User: The target is a VRR-NUC domain-containing protein from Candidatus Scalindua sp.: MKVEKNKLILSEAEIQHQIMEYLALIPKVVPKFWRQNTGAMKIEDRFIKFGETGTSDILGYMNDGKILAIEVKRPGENPTPEQLKFLRGIHKANGIAIIARRIEDVNMRLKMAGYLK

The starting nanobody, numbered sequentially, is: QVQLQESGGGSVQAGGSLKLSCAASGRTFSISYMGWFRQAPGQDREFVATINWKGSANYADSVKGRFTISRDNAKNTGYLQMNSLKPEDTAVYYCAALQYPLDDNEFPKFYWGQGTQVTVSS

The two are predicted to dock like this:
């Protein structure tokens, strides 16, 4: 956590942690969520990928079974094309696909979708 | 780019009715939700109601049964019928829209209107 020009600036990991803590407070709305790991590893002369490219940082499901996907970004940053494609696929399949830079982004989207009052 | 313009605000006695409109213009494709939020002086902006493109609506508990949200997709316009108004409903009402493009590399975006004042007197 850094403070610049009298503002609190959170890393992406800190924002993700805050969102995870928020989700833990609403288990009747989001019964299950987890941090999704993706990446690549170099073994000898080749790369080995694990996880699907563009997969969102947080996955879970809503209390009605719809998929929840949250891509976490710092303010001013945007998802990559692969991350957008993943989110768009979830949205098209009637899941809940969110780009979140703070807890309020998640809260507002869940209200608009009718999960919170 | 989407522009939202509210209309229909004003002053009314308690128990009265008002109908708000929100006209969307510009690039109005893929508007997944249209909704209303309100803000009273000294308070945070509060959720009121939303409606998705299929017509499914959701309401805050404080307005359920008194307010009805609707939308006309052909006109890109949302409506909020407000009945049985109370002084506690006094606020600036903001239209909101979520654009969620399905076929482009464009990002999902929220848009806000400039707000319309609703005043309910005793």
């Amino acid at each position: 956590m850094k403070v610049e020009k009298n503002k609190l600036i959170l890393s992406e990991a800190e924002i993700q942690h805050q969102i995870m803590e928020y989700l833990a407070l609403i288990p009747k709305v989001v019964p299950k969520f987890w941090r999704q790991n993706t990446g690549a590893m170099k073994i000898e002369d080749r790369f080995i990928k694990f996880g699907e490219t563009g997969t969102s940082d947080i996955l879970g499901y809503m209390n009605d079974g719809k998929i929840l996907a949250i891509e976490v970004k710092r303010p001013g940053e945007n998802p990559t094309p692969e991350q957008l494609k993943f989110l768009r696929g979830i949205h098209k399949a009637n899941g809940i696909a969110i780009i979140a830079r703070r807890i309020e982004d998640v809260n507002m989207r869940l209200k608009m979708a009718g999960y919170l009052k | 780019q989407v522009q939202l313009q509210e209309s229909g605000g004003g002053s009314v006695q308690a128990g009265g009715s008002l109908k708000l409109s929100c006209a969307a213009s510009g690039r109005t494709f893929s508007i997944s939700y249209m909704g209303w939020f309100r803000q009273a002086p000294g308070q945070d902006r509060e959720f009121v109601a939303t409606i998705n493109w299929k017509g499914s609506a959701n309401y805050a508990d404080s307005v359920k049964g008194r307010f009805t949200i609707s939308r006309d997709n052909a006109k890109n316009t949302g409506y909020l019928q407000m009945n049985s108004l109370k002084p506690e409903d006094t606020a600036v009402y903001y239209c909101a829209a979520l654009q969620y493009p399905l076929d482009d590399n464009e990002f999902p975006k929220f848009y806000w209107g400039q707000g319309t004042q609703v005043t309910v007197s005793s």

How does it sit?

Advisor: All structures and outcomes here are computed, not measured at the bench. The binder's CDR3 lies across the target's helical residues L84, R88, H91 and K92 and strand residues A97 and I99. Binder aromatics Y33, F37, F47, F110 and W112 gather around the target's M108–A113 helical stretch.

User: Binder Y100 packs against target H91 and A97 and hydrogen-bonds to A97's backbone, while P101 grazes target R88. Is Y100F+P101L a predicted gain in affinity?

Advisor: No, predicted affinity falls, and no reliable pose emerges. Losing the tyrosine hydroxyl or proline's rigidity could be responsible.

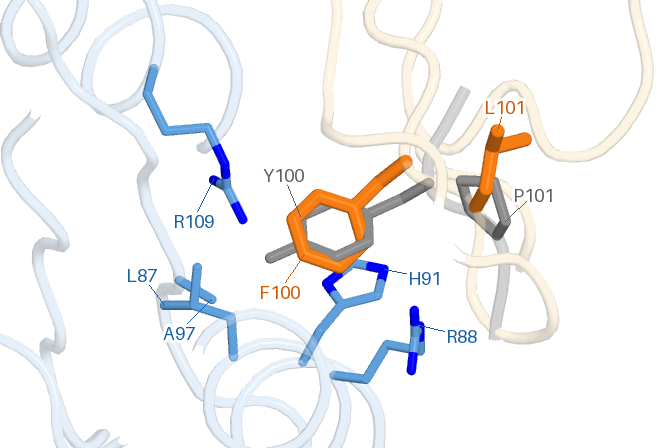
Y100F+P101L near target R88, H91 and A97, with old side chains gray, new ones orange and target residues blue. In every panel, a dashed line is a polar contact in that particular model; the text goes by what most predictions agree on, which may be fewer bonds.

User: Binder Y33 rests on target M112 and A113. Would I regret ordering Y33T?

Advisor: Probably; predicted binding gets worse. The placement becomes uncertain, perhaps because threonine is too short to cover that hydrophobic patch.

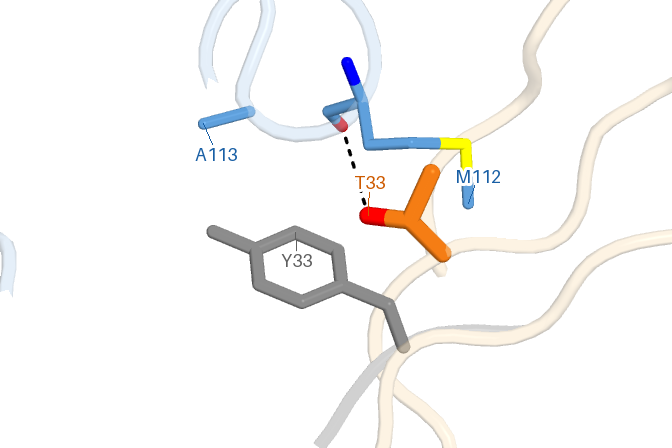
Y33T beside target M112 and A113.

User: Y33F+N58E changes that tyrosine and CDR2's N58, which touches target G114. Is it predicted to bind less well than the running best?

Advisor: Yes, much weaker binding is predicted, with no dependable pose. Either the missing hydroxyl or the added charge might explain it.

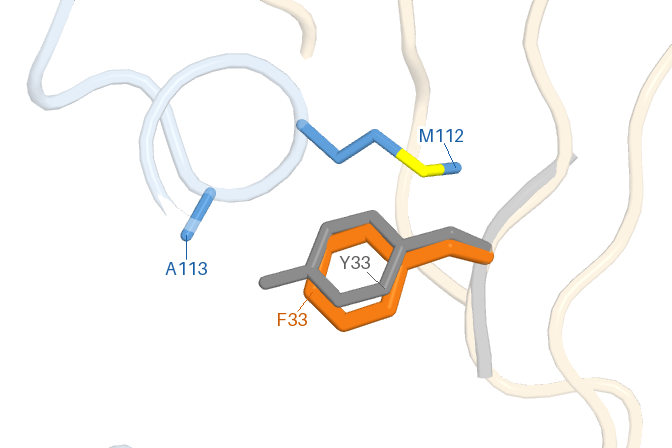
Y33F, laid onto the earlier pose, by target M112 and A113.

User: CDR3's L102 leans on target K92. What does Y33F+L102N do to affinity?

Advisor: It lowers predicted affinity and leaves the docking unresolved. Y33F is again suspect, though asparagine also gives up leucine's nonpolar surface.

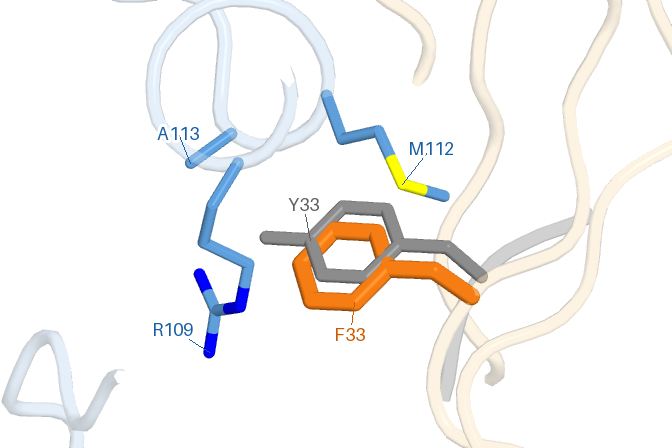
Y33F near target R109, M112 and A113.

User: How does Y100I+L102D, replacing the binder's contacts with target H91, A97 and K92, change affinity?

Advisor: It is predicted to lower it sharply, without a trustworthy pose. Aspartate could complement lysine, but isoleucine cannot supply tyrosine's ring or side-chain hydrogen bond.

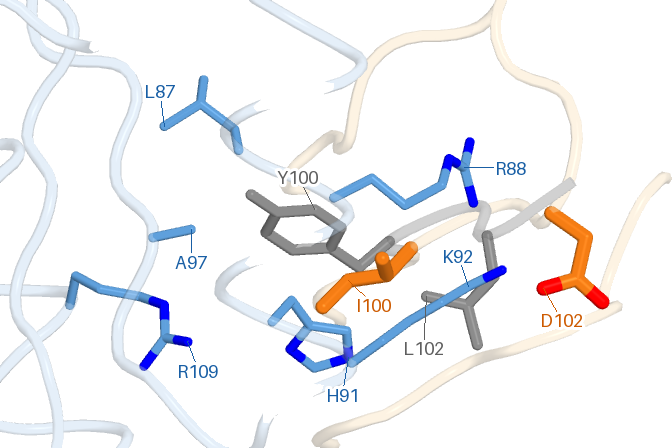
Y100I+L102D near target H91, K92 and A97.

User: CDR1's S32 only brushes target H91. Is S32E a predicted gain?

Advisor: No, predicted affinity is about unchanged. Glutamate remains peripheral, which may explain the tolerance. Binder F47 picks up target K117 without evident benefit.

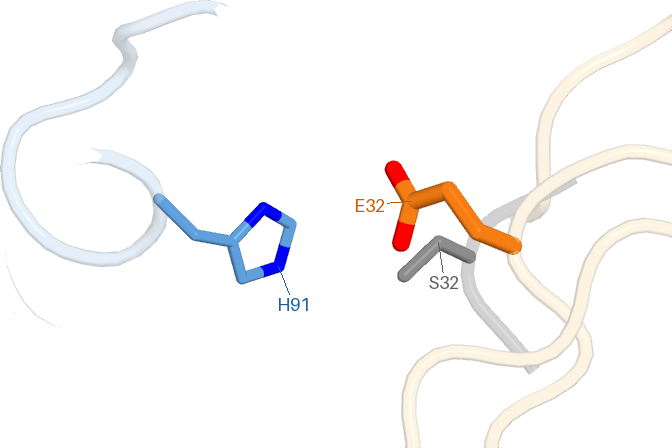
S32E beside target H91.

User: Binder L98 packs against target R109, and D104's backbone hydrogen-bonds to target R88. Would I regret L98V+D104E?

Advisor: Probably; predicted binding gets far worse, and the pose is unreliable. Shortening one side chain while lengthening another may disturb CDR3's fit.

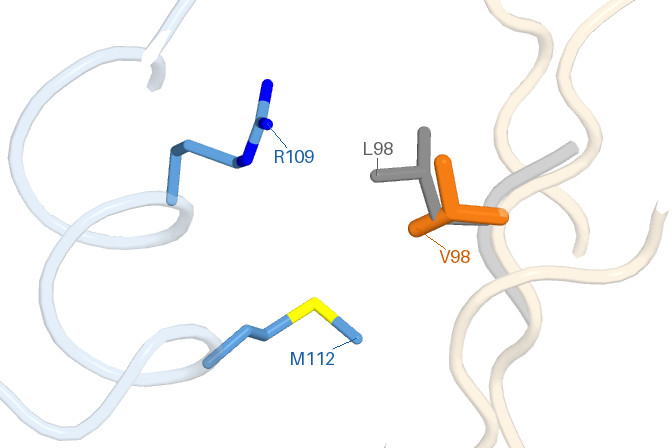
L98V, laid onto the earlier pose, by target R109 and M112.

User: Binder D103 hardly meets target R88. Is D103S expected to bind less well than the running best?

Advisor: No, comparable binding is predicted. S103's backbone hydrogen-bonds to R88, perhaps offsetting lost charge attraction. The starting design stays.

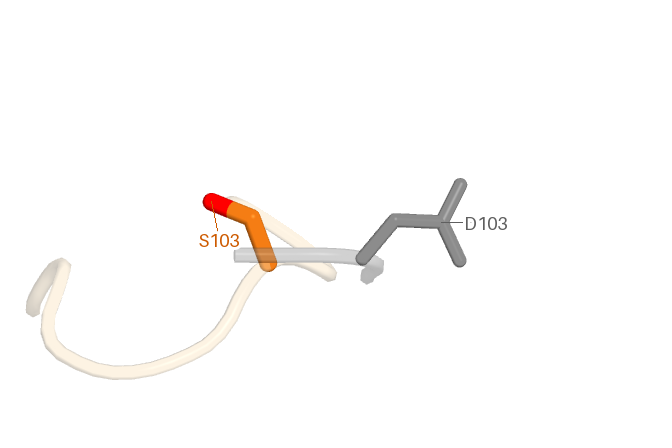
D103S, with no target residue close enough to be drawn.

User: What does Y100L+D103L do, changing the binder's contact with target H91 and A97 and its slight one with R88?

Advisor: Predicted affinity drops steeply, with no clear placement. Since position 103 tolerates serine, losing Y100 seems the likelier cause, though leucine at 103 could contribute.

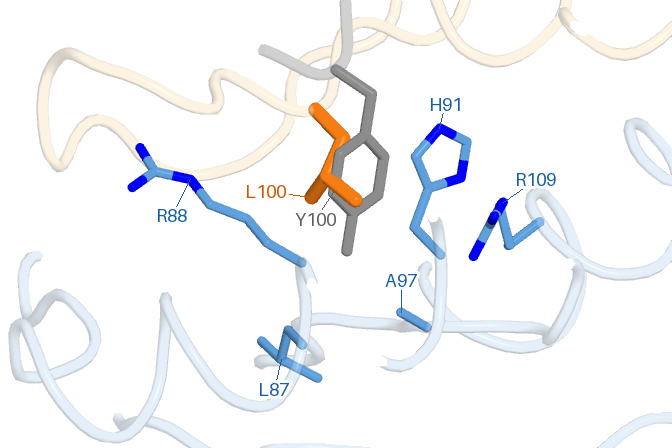
Y100L near target H91, A97 and R109.

User: Binder F110 lies against target M108 and M112. How does F110Y change affinity?

Advisor: It raises predicted affinity and becomes the running best. Tyrosine keeps both methionine contacts and adds target R109. Its ring probably preserves hydrophobic packing while its hydroxyl suits the patch's polar edge.

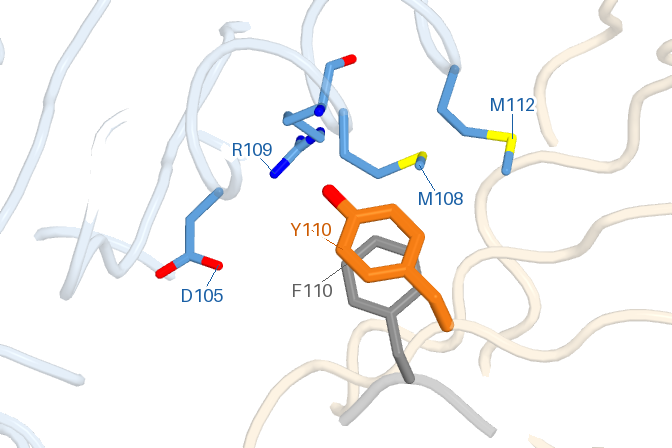
F110Y among target D105, M108, R109 and M112.

User: On that background, is Y33R+D103P a predicted gain? The old residues cover target M112 and A113 and skim R88.

Advisor: No, predicted affinity falls greatly, and no convincing pose remains. Arginine brings charge to a hydrophobic patch, and proline may distort CDR3.

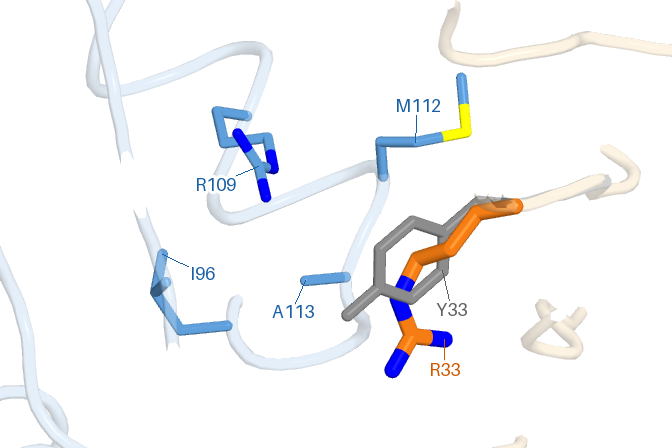
Y33R, laid onto the earlier pose, by target R109, M112 and A113.

User: Binder N58 contacts target G114, and P101 grazes target R88. Would I regret N58H+P101T?

Advisor: Probably; predicted binding is much worse, with uncertain docking. Histidine might fit poorly, or proline might be needed to shape the loop.

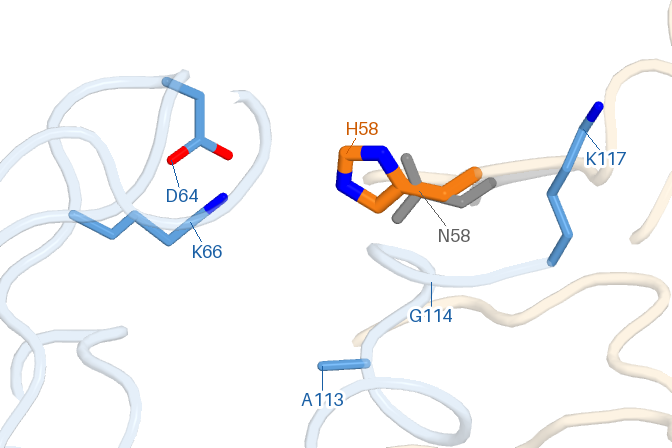
N58H near target A113, G114 and K117.

User: Binder S56 has no steady contact, while Y100 now touches target R109 besides H91 and A97. Is S56R+Y100I expected to bind less well?

Advisor: Yes, far weaker binding is predicted, without a settled pose. Tyrosine's loss is again a plausible cause, although arginine also adds positive charge near a basic surface.

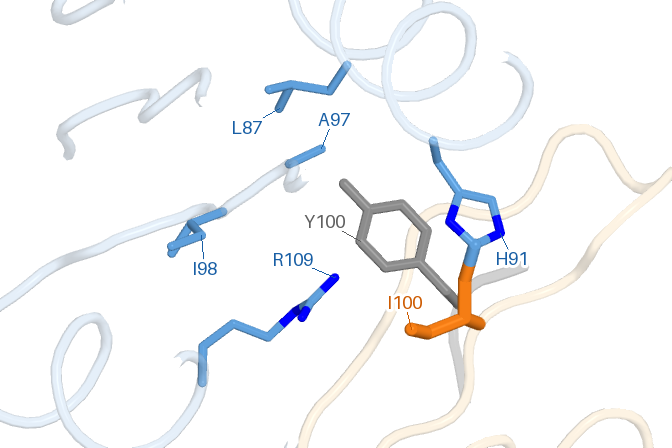
Y100I near target H91, A97 and R109.

User: Binder D103 and N105 both just reach target R88. What does D103S+N105T do?

Advisor: Nothing meaningful; predicted affinity holds steady, so the running best stands. S103 gains a backbone hydrogen bond to R88 as D104 loses its own, possibly an even trade. T105 brushes target L84.

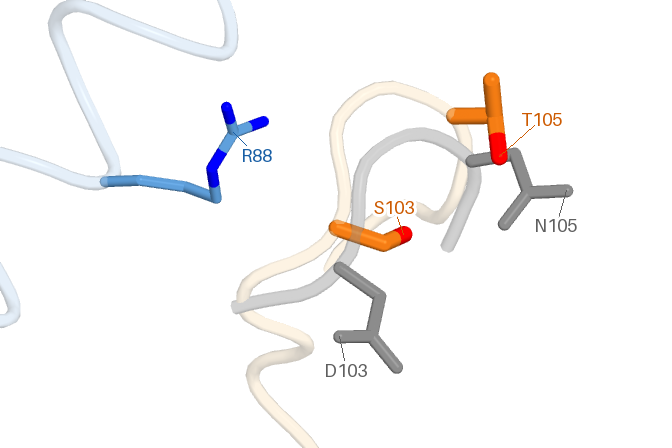
D103S+N105T beside target R88.

User: How does N58H+D103S, at the binder's contacts with target G114 and R88, change affinity?

Advisor: Predicted affinity rises, and both mutations join F110Y in the running best. H58 still packs on G114, while the backbones of S103 and L102 hydrogen-bond to R88. D103S was neutral before, so histidine or the combination may be responsible. This also points to P101T in the earlier N58H design's decline.

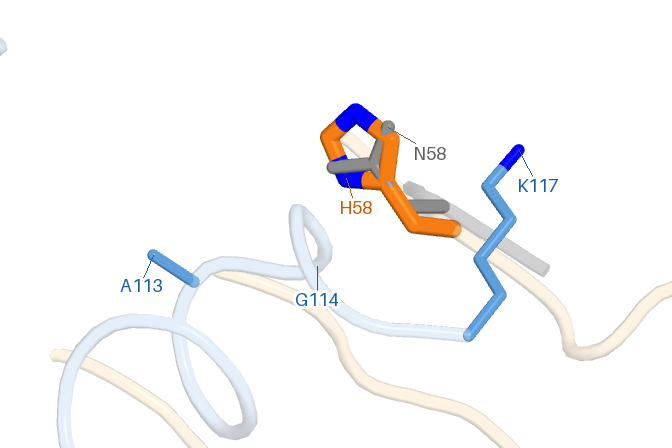
N58H near target A113, G114 and K117.

User: Binder L102 now bonds to target R88 through its backbone, and Y100 still meets target H91, A97 and R109. Is Y100I+L102E a predicted gain?

Advisor: No, predicted affinity is far lower, and the placement is doubtful. Every design replacing Y100 has fared worse, though each carries a second mutation.

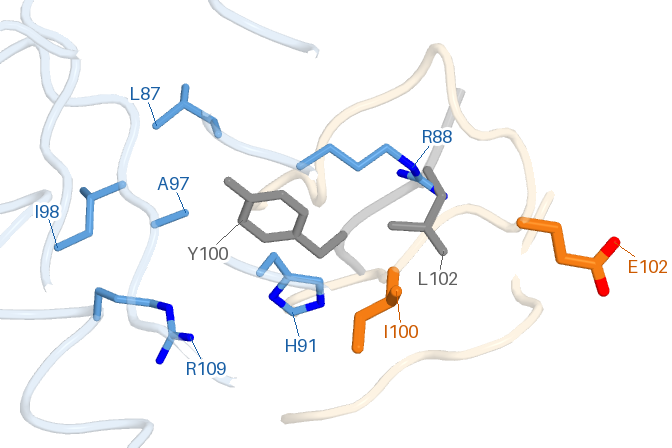
Y100I+L102E near target R88, H91 and A97.

User: L102E+N105T changes that same leucine and binder N105, which now lacks a steady contact. Would I regret it?

Advisor: No, predicted binding improves, making this the running best. E102 packs against target K92 and forms a salt bridge with it, while T105 skims target L84. The charge pair is the likelier cause, although neither mutation appears alone.

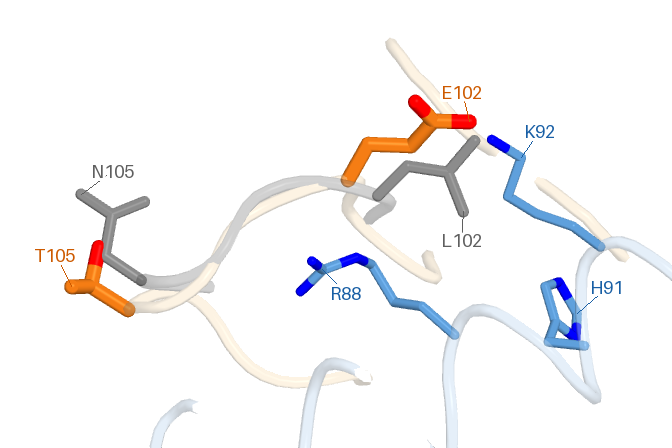
L102E+N105T near target R88, H91 and K92.

User: Which design is best overall?

Advisor: The one carrying N58H+L102E+D103S+N105T+F110Y: QVQLQESGGGSVQAGGSLKLSCAASGRTFSISYMGWFRQAPGQDREFVATINWKGSAHYADSVKGRFTISRDNAKNTGYLQMNSLKPEDTAVYYCAALQYPESDTEFPKYYWGQGTQVTVSS

It is predicted to bind far better than the start, with moderate confidence in the modelled interface.

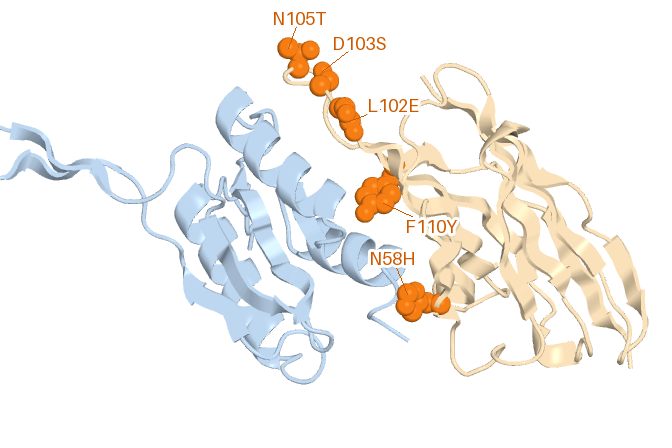
The final complex, target pale blue and binder pale orange, with changed side chains as orange spheres.

User: What does this target want from a binder?

Advisor: The predictions favor aromatic and hydrophobic cover for the target's M108–A113 stretch, from binder Y33, F37, L98, Y110 and W112, with tyrosine preferred to phenylalanine at 110. Binder T50 and Y100 hydrogen-bond to the backbones of target M112 and A97, and Y100's ring rests against target H91. Binder F107 and P108 cover target L84 and I99, and H58 fits against target G114.

The target's basic residues appear to suit acidic and backbone partners: binder E102 pairs with K92, while D104 forms a salt bridge and S103 a backbone hydrogen bond with R88.

The predictions argue against replacing Y33 or Y100 and, less directly, against changing P101 or combining L98V with D104E. Of these warnings, only Y33T rests on a single mutation.